Single-residue variants of a nanobody against an SCP2 domain-containing protein

The target was an SCP2 domain-containing protein.

Target sequence: MTTVADIVSTMKSKFNASAAAGLDLVFQFNIEDGDNHYLVVKDGTCEVVQGDAENPNVTLIMDSETLKGITSGETDGMQAFMAGKLRAEGDMMLAMKLGELFPV

Starting nanobody sequence: QVQLQESGGGLVQPGGSLRLSCAASGFTFSNYAMSWVRQAPGEGREWVSSISSDGRNAYYADSVKGRFTIARDNVKNTLYLLMDSLKSDDTAVYYCARHKPRALLRLESWGQGTQVTVSS

The predicted pose of the binder on its target:
Amino acid sequence: MTTVADIVSTMKSKFNASAAAGLDLVFQFNIEDGDNHYLVVKDGTCEVVQGDAENPNVTLIMDSETLKGITSGETDGMQAFMAGKLRAEGDMMLAMKLGELFPV
Amino acid sequence: QVQLQESGGGLVQPGGSLRLSCAASGFTFSNYAMSWVRQAPGEGREWVSSISSDGRNAYYADSVKGRFTIARDNVKNTLYLLMDSLKSDDTAVYYCARHKPRALLRLESWGQGTQVTVSS
């Protein structure tokens, strides 16, 4: 079984540094059935930290199966959002920026 | 080539109504979720509303919920935004945008925008 840590590591490996130029953002992933993680995207770099960020710019809420599917390209993120499998709180335009930062 | 062309903007008084249209061509419109995004002068872009590819599900930003209605006509390849009870804070350029399939919410194609001005 693929762990949340494995899924987030795979997501980080797809990081598009050129899309992150000039950014200073924190993306919180609240995983309903696993450990939470957040991504710190700063000036073309990406760091993964297990746990909860103090002041995330946007929080994504989903279960591990949805995260796995989105990261692999098997699940359409917008369809997951419309079905309630993916929720987002905070700046929705930044949530939409994630697709540029981590292409599949 | 993908083309999105917004229309229907204009000058309206507070409390008024407008209907925005977005004509889509160069792709199979019915396969794509669509969004409206707006940008007020001197501000960043703000998500307004999204609609599923088949038109069955719609979502709205809290700032427009209950006042705006997103709709689509997959026969005419047209996206709509019906705006009621307009307020000065709704003044912005409104863009129609297409979501990239199989991506996390990503917007990949944009129209040129249509200006909506709400002033007394």

All structures, and the effect of each change on binding, were computed rather than measured.

(1) L104F changed a leucine in the binder's CDR3 loop that lay against target Ile70 and Leu98. The variant scored level with the starting design, which remained the incumbent, or best design so far. Phenylalanine kept both contacts and also reached target Met11, Phe29, Leu60 and Leu86, suggesting a hydrophobic pocket with room to spare.

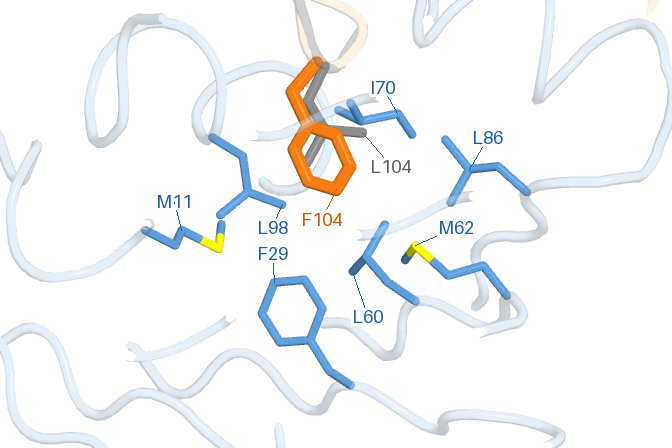
L104F, with the old side chain in gray, the new one in orange, and target residues including Met11, Phe29, Ile70 and Leu98 in blue. Dashes in these pictures mark polar contacts in a single prediction; the discussion ignores those that don't recur across predictions.

(2) R106S shortened a CDR3 arginine that rested on target Gly99 and Glu100. Predicted binding was essentially unchanged, and the incumbent stayed. Serine touched only Gly99, while binder Leu105 gained a backbone hydrogen bond to that glycine and lost contact with target Phe81. Such gains and losses may have cancelled.

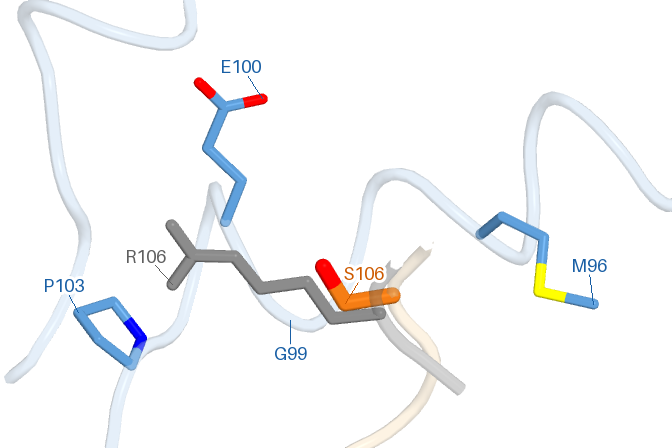
R106S beside target Met96, Gly99 and Glu100.

(3) L104A cut back the binder leucine that met target Ile70 and Leu98. It scored far below the incumbent. No reliable binding geometry emerged, probably because a methyl group was too small to anchor the loop in the pocket.

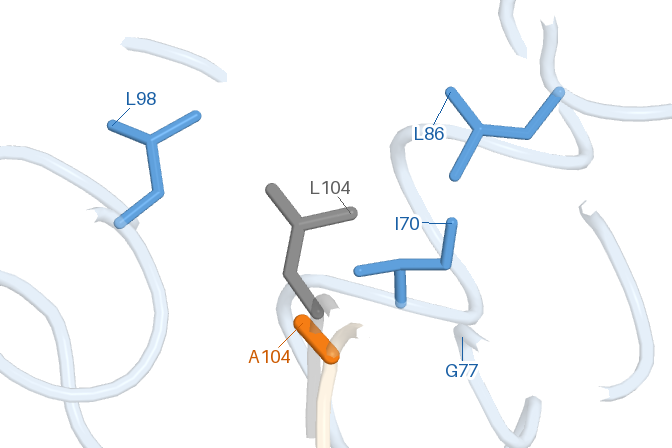
L104A with target Ile70, Gly77, Leu86 and Leu98.

(4) L107K replaced a CDR3 leucine in contact with target Met96. The change was predicted to impair binding severely and was dropped. The variant could not be placed on the target with confidence; a likely cause was the cost of stripping water from a charged group beside methionine.

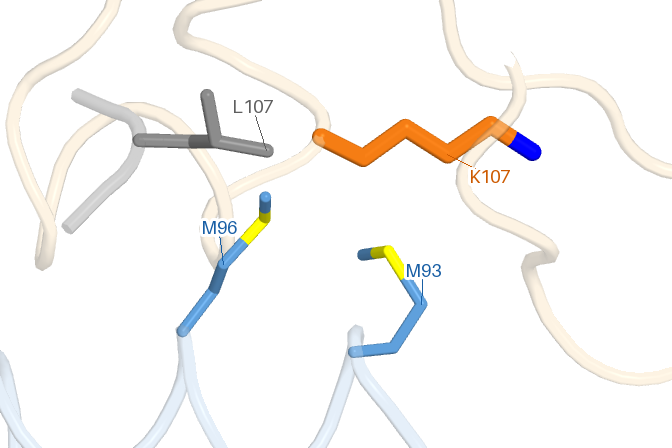
L107K laid onto the earlier design's pose, with target Met93 and Met96.

(5) S50I enlarged a CDR2 serine that only grazed target Met78, Met82 and Met96. This variant fell far below the incumbent and gave no dependable model of the complex. Although isoleucine suits methionine chemically, its branched side chain may have been too bulky for the space.

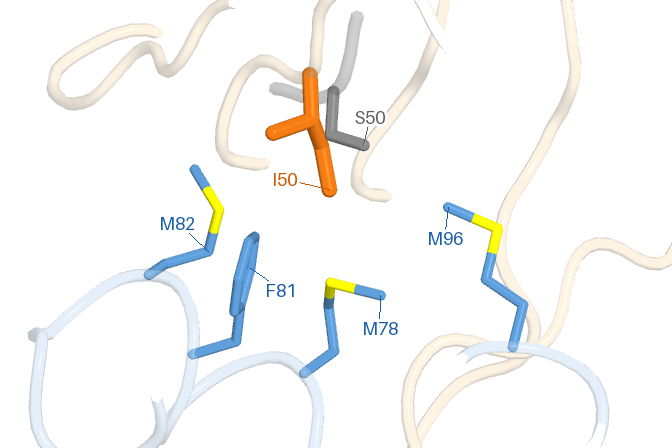
S50I among target Met78, Phe81, Met82 and Met96.

(6) R106E reversed the charge of the binder arginine lying against target Gly99 and Glu100. It scored above the incumbent and replaced it. Glutamate kept both contacts, and binder Leu104 gained a backbone hydrogen bond with target Met78. Charge pairing with the acidic Glu100 could not explain the gain, so better seating of this particular loop seemed more likely.

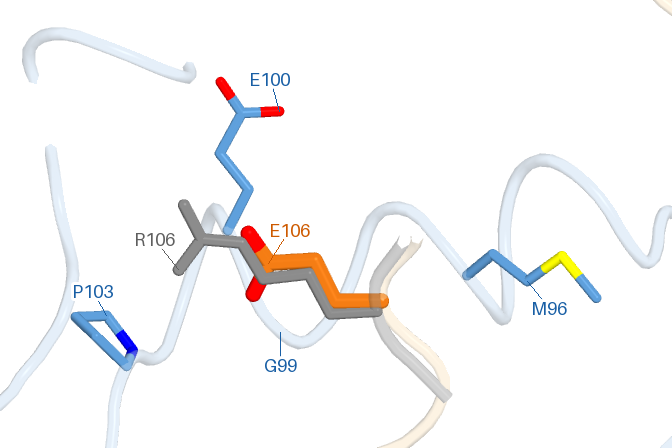
R106E beside target Met96, Gly99 and Glu100.

(7) E106K put lysine in place of the new glutamate, next to target Gly99 and Glu100. Predicted binding dropped sharply, and glutamate was retained. Lysine touched the same residues, but the backbone bond between binder Leu104 and target Met78 disappeared. The loop may have sat less well in this background, although the contacts did not explain the size of the loss.

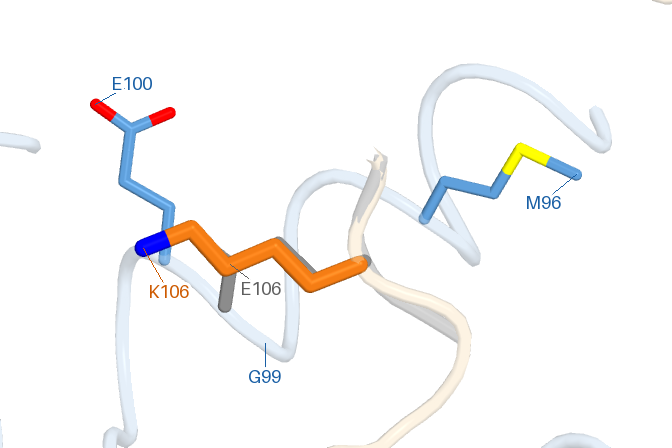
E106K with target Met96, Gly99 and Glu100.

(8) N57V changed a CDR2 asparagine that leaned on target Met82. The change was predicted to improve binding and was carried forward alongside R106E. Valine kept the contact, although binder Tyr59 lost a hydrogen bond to the Met82 backbone. A nonpolar partner for the methionine probably outweighed that loss.

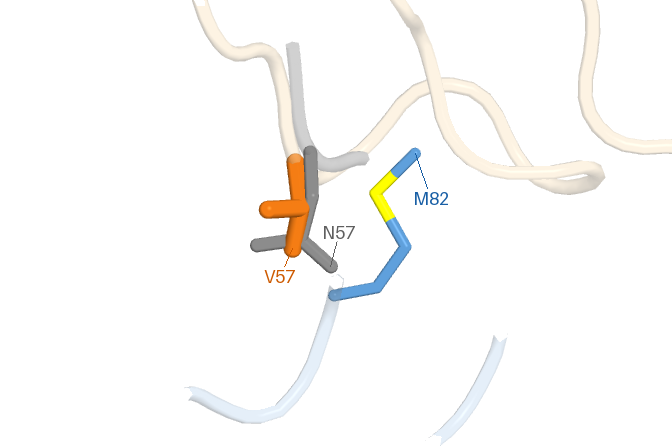
N57V next to target Met82.

(9) S50A removed the hydroxyl from the binder serine at the fringe of target Met78, Met82 and Met96. The variant scored below the incumbent and was set aside. Alanine brushed only Met78 and Met82. Together with S50I, this suggested a preference for a small polar residue, though the contacts showed no specific role for the hydroxyl.

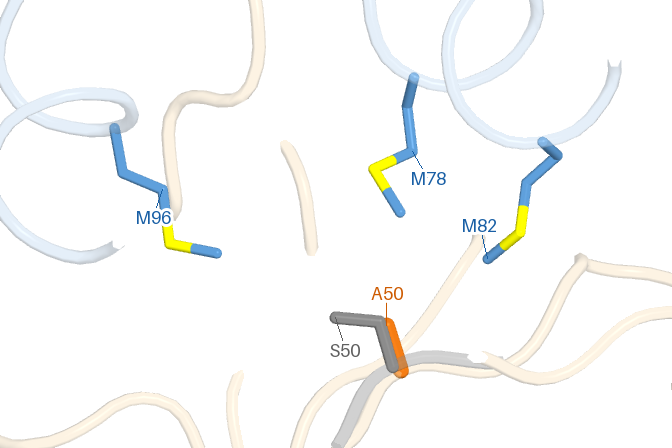
S50A among target Met78, Met82 and Met96.

(10) P101K replaced a CDR3 proline in marginal contact with target Asp76. It made no appreciable difference to predicted binding, so proline stayed. Lysine's contact with Asp76 was just as slight, and the opposite charges apparently formed no useful pair.

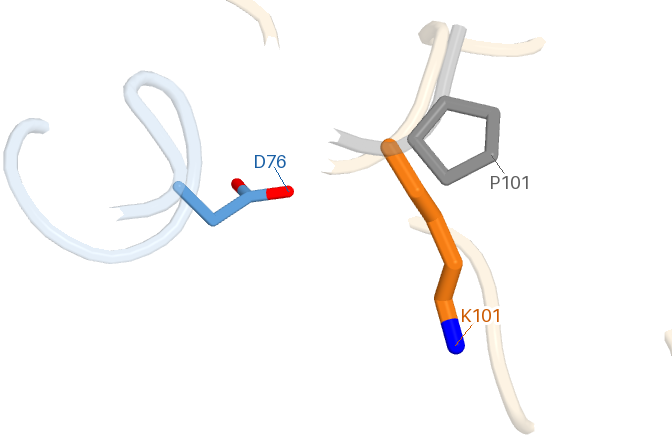
P101K near target Asp76.

(11) A103K lengthened a CDR3 alanine whose backbone was hydrogen-bonded to that of target Gly77. The change was predicted to impair binding and was not kept. The bond persisted and binder Glu106 gained contact with target Gly99, so the contacts left the decline unexplained.

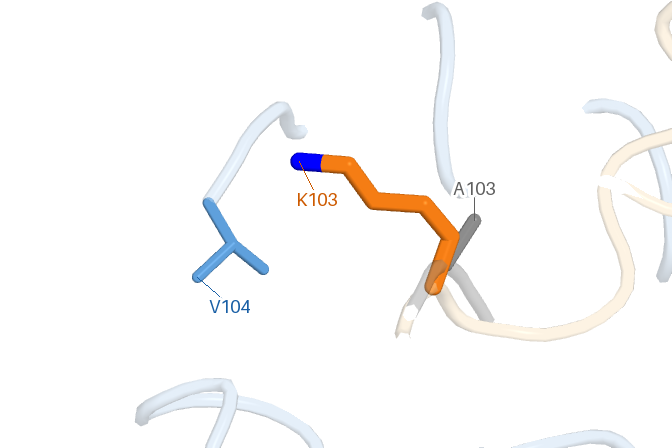
A103K near target Val104.

(12) L104W replaced the binder leucine that touched target Ile70 and Leu98 and shared a backbone hydrogen bond with Met78. Scoring above the incumbent, the variant took its place. Tryptophan preserved those interactions and added target Met11, Phe29, Met62, Leu67, Thr71, Leu86 and Gly99, while binder Leu105 lost target Ala95. The double ring probably filled the pocket more completely than leucine or phenylalanine had.

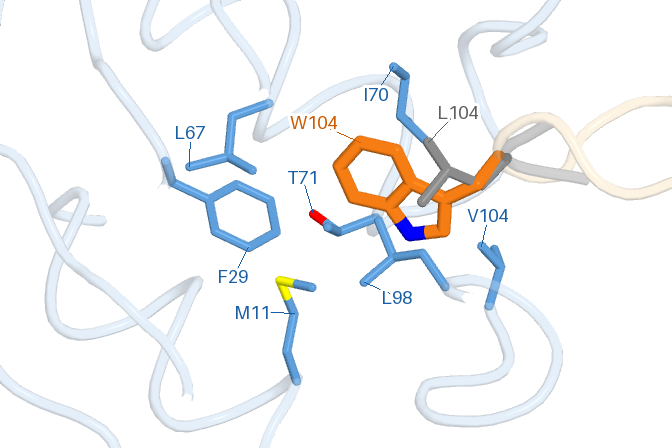
L104W with target Met11, Phe29, Leu67, Ile70, Thr71 and Leu98.

(13) A103Y put an aromatic ring on the binder alanine that bonded through its backbone to target Gly77. It scored below the incumbent, and alanine stayed. Tyrosine kept the bond and reached target Val104, but binder Trp104 lost contact with target Gly99. As lysine had also scored lower, this part of the loop appeared to favor a small residue.

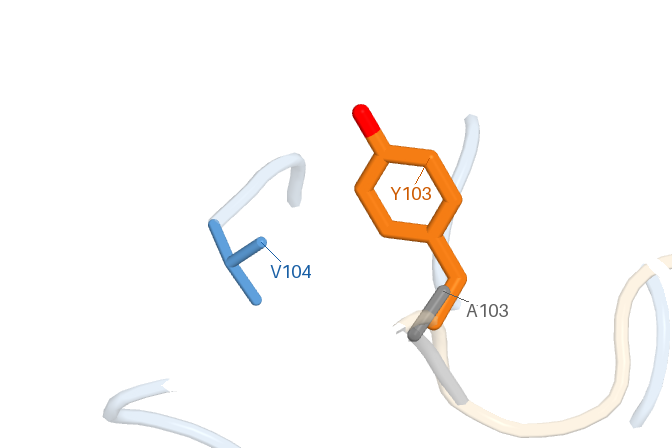
A103Y near target Val104.

(14) L105Y changed a CDR3 leucine nestled among target Met78, Phe81, Leu86 and Met96. A large impairment of binding was predicted, and leucine was retained. Tyrosine kept these neighbors and added target Ala95, while binder Trp104 lost target Thr71. The rigid ring may have crowded the site, or its hydroxyl may have been buried without a partner.

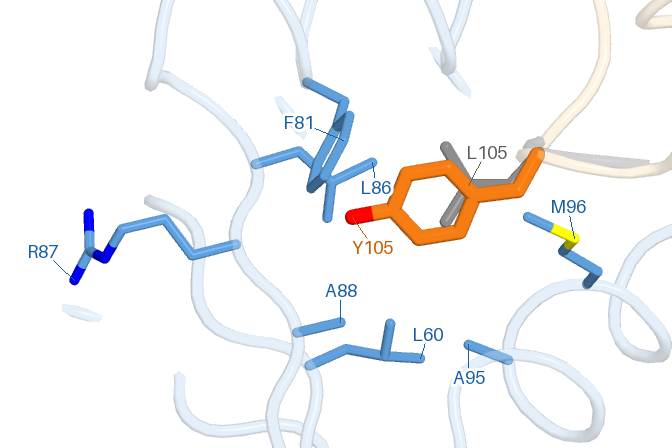
L105Y among target Phe81, Leu86, Ala95 and Met96.

(15) E106K was tested again, now with binder Val57 and Trp104 present and the glutamate touching only target Gly99. The variant scored on a par with the incumbent and was not adopted. Lysine met Gly99 and Glu100, and binder Ala103 lost its bond to target Gly77. Unlike in variant 7, the backbone bond to target Met78 survived, perhaps because tryptophan held the loop more firmly.

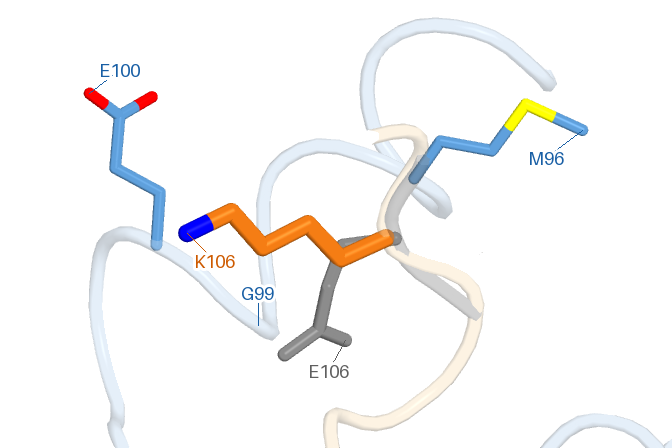
E106K beside target Met96, Gly99 and Glu100.

(16) L107F enlarged the binder leucine resting on target Met96. Predicted binding held steady, leaving the incumbent in place. Phenylalanine touched target Met93 as well as Met96, and binder Leu105 regained target Ala95. Set against L107K, this suggested that nonpolar character mattered more here than size.

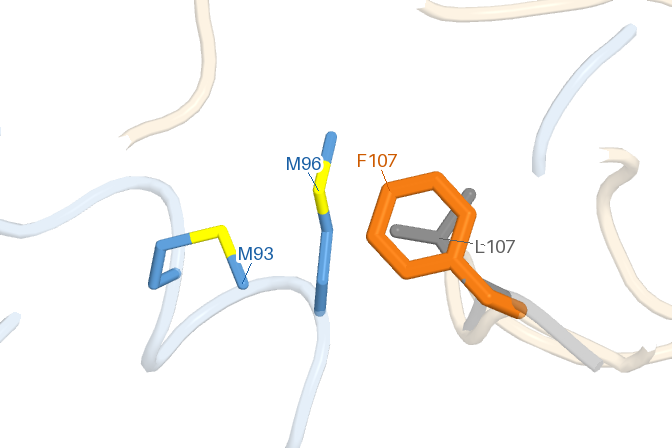
L107F with target Met93 and Met96.

The best design overall was variant 12, N57V+L104W+R106E. It scored far above the starting design, and its interface was predicted with confidence.

Final sequence: QVQLQESGGGLVQPGGSLRLSCAASGFTFSNYAMSWVRQAPGEGREWVSSISSDGRVAYYADSVKGRFTIARDNVKNTLYLLMDSLKSDDTAVYYCARHKPRAWLELESWGQGTQVTVSS

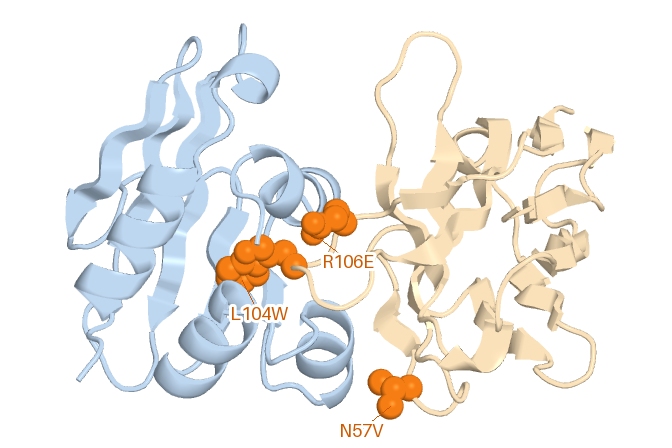
The final complex, with the target in pale blue, the binder in pale orange and the side chains that differ from the start as orange spheres.

The predictions favored a largely hydrophobic interface centered on CDR3. Binder position 104 needed a substantial nonpolar side chain for the pocket lined by target Met11, Phe29, Ile70 and Leu98, and tryptophan did best. Leucine suited position 105, against target Met78, Phe81 and Leu86, while either leucine or phenylalanine served at 107, against target Met96. Backbone hydrogen bonds from binder residues 102–104 to target Asp76, Gly77 and Met78 appeared to seat the loop. Glutamate was favored at binder position 106, although its advantage over lysine vanished once Val57 and Trp104 were present.

Outside CDR3, valine was preferred to asparagine at binder position 57, beside target Met82. Binder Val37 and Trp47 covered target Met93, and binder Tyr59 lay against target Phe81, but these positions were not varied. The predictions argued against alanine at binder position 104, tyrosine at 105, lysine at 107, bulky replacements for Ala103, and exchanging Ser50 for isoleucine or alanine. Added contacts alone did not ensure better predicted binding; the size and polarity of each side chain also had to suit its site.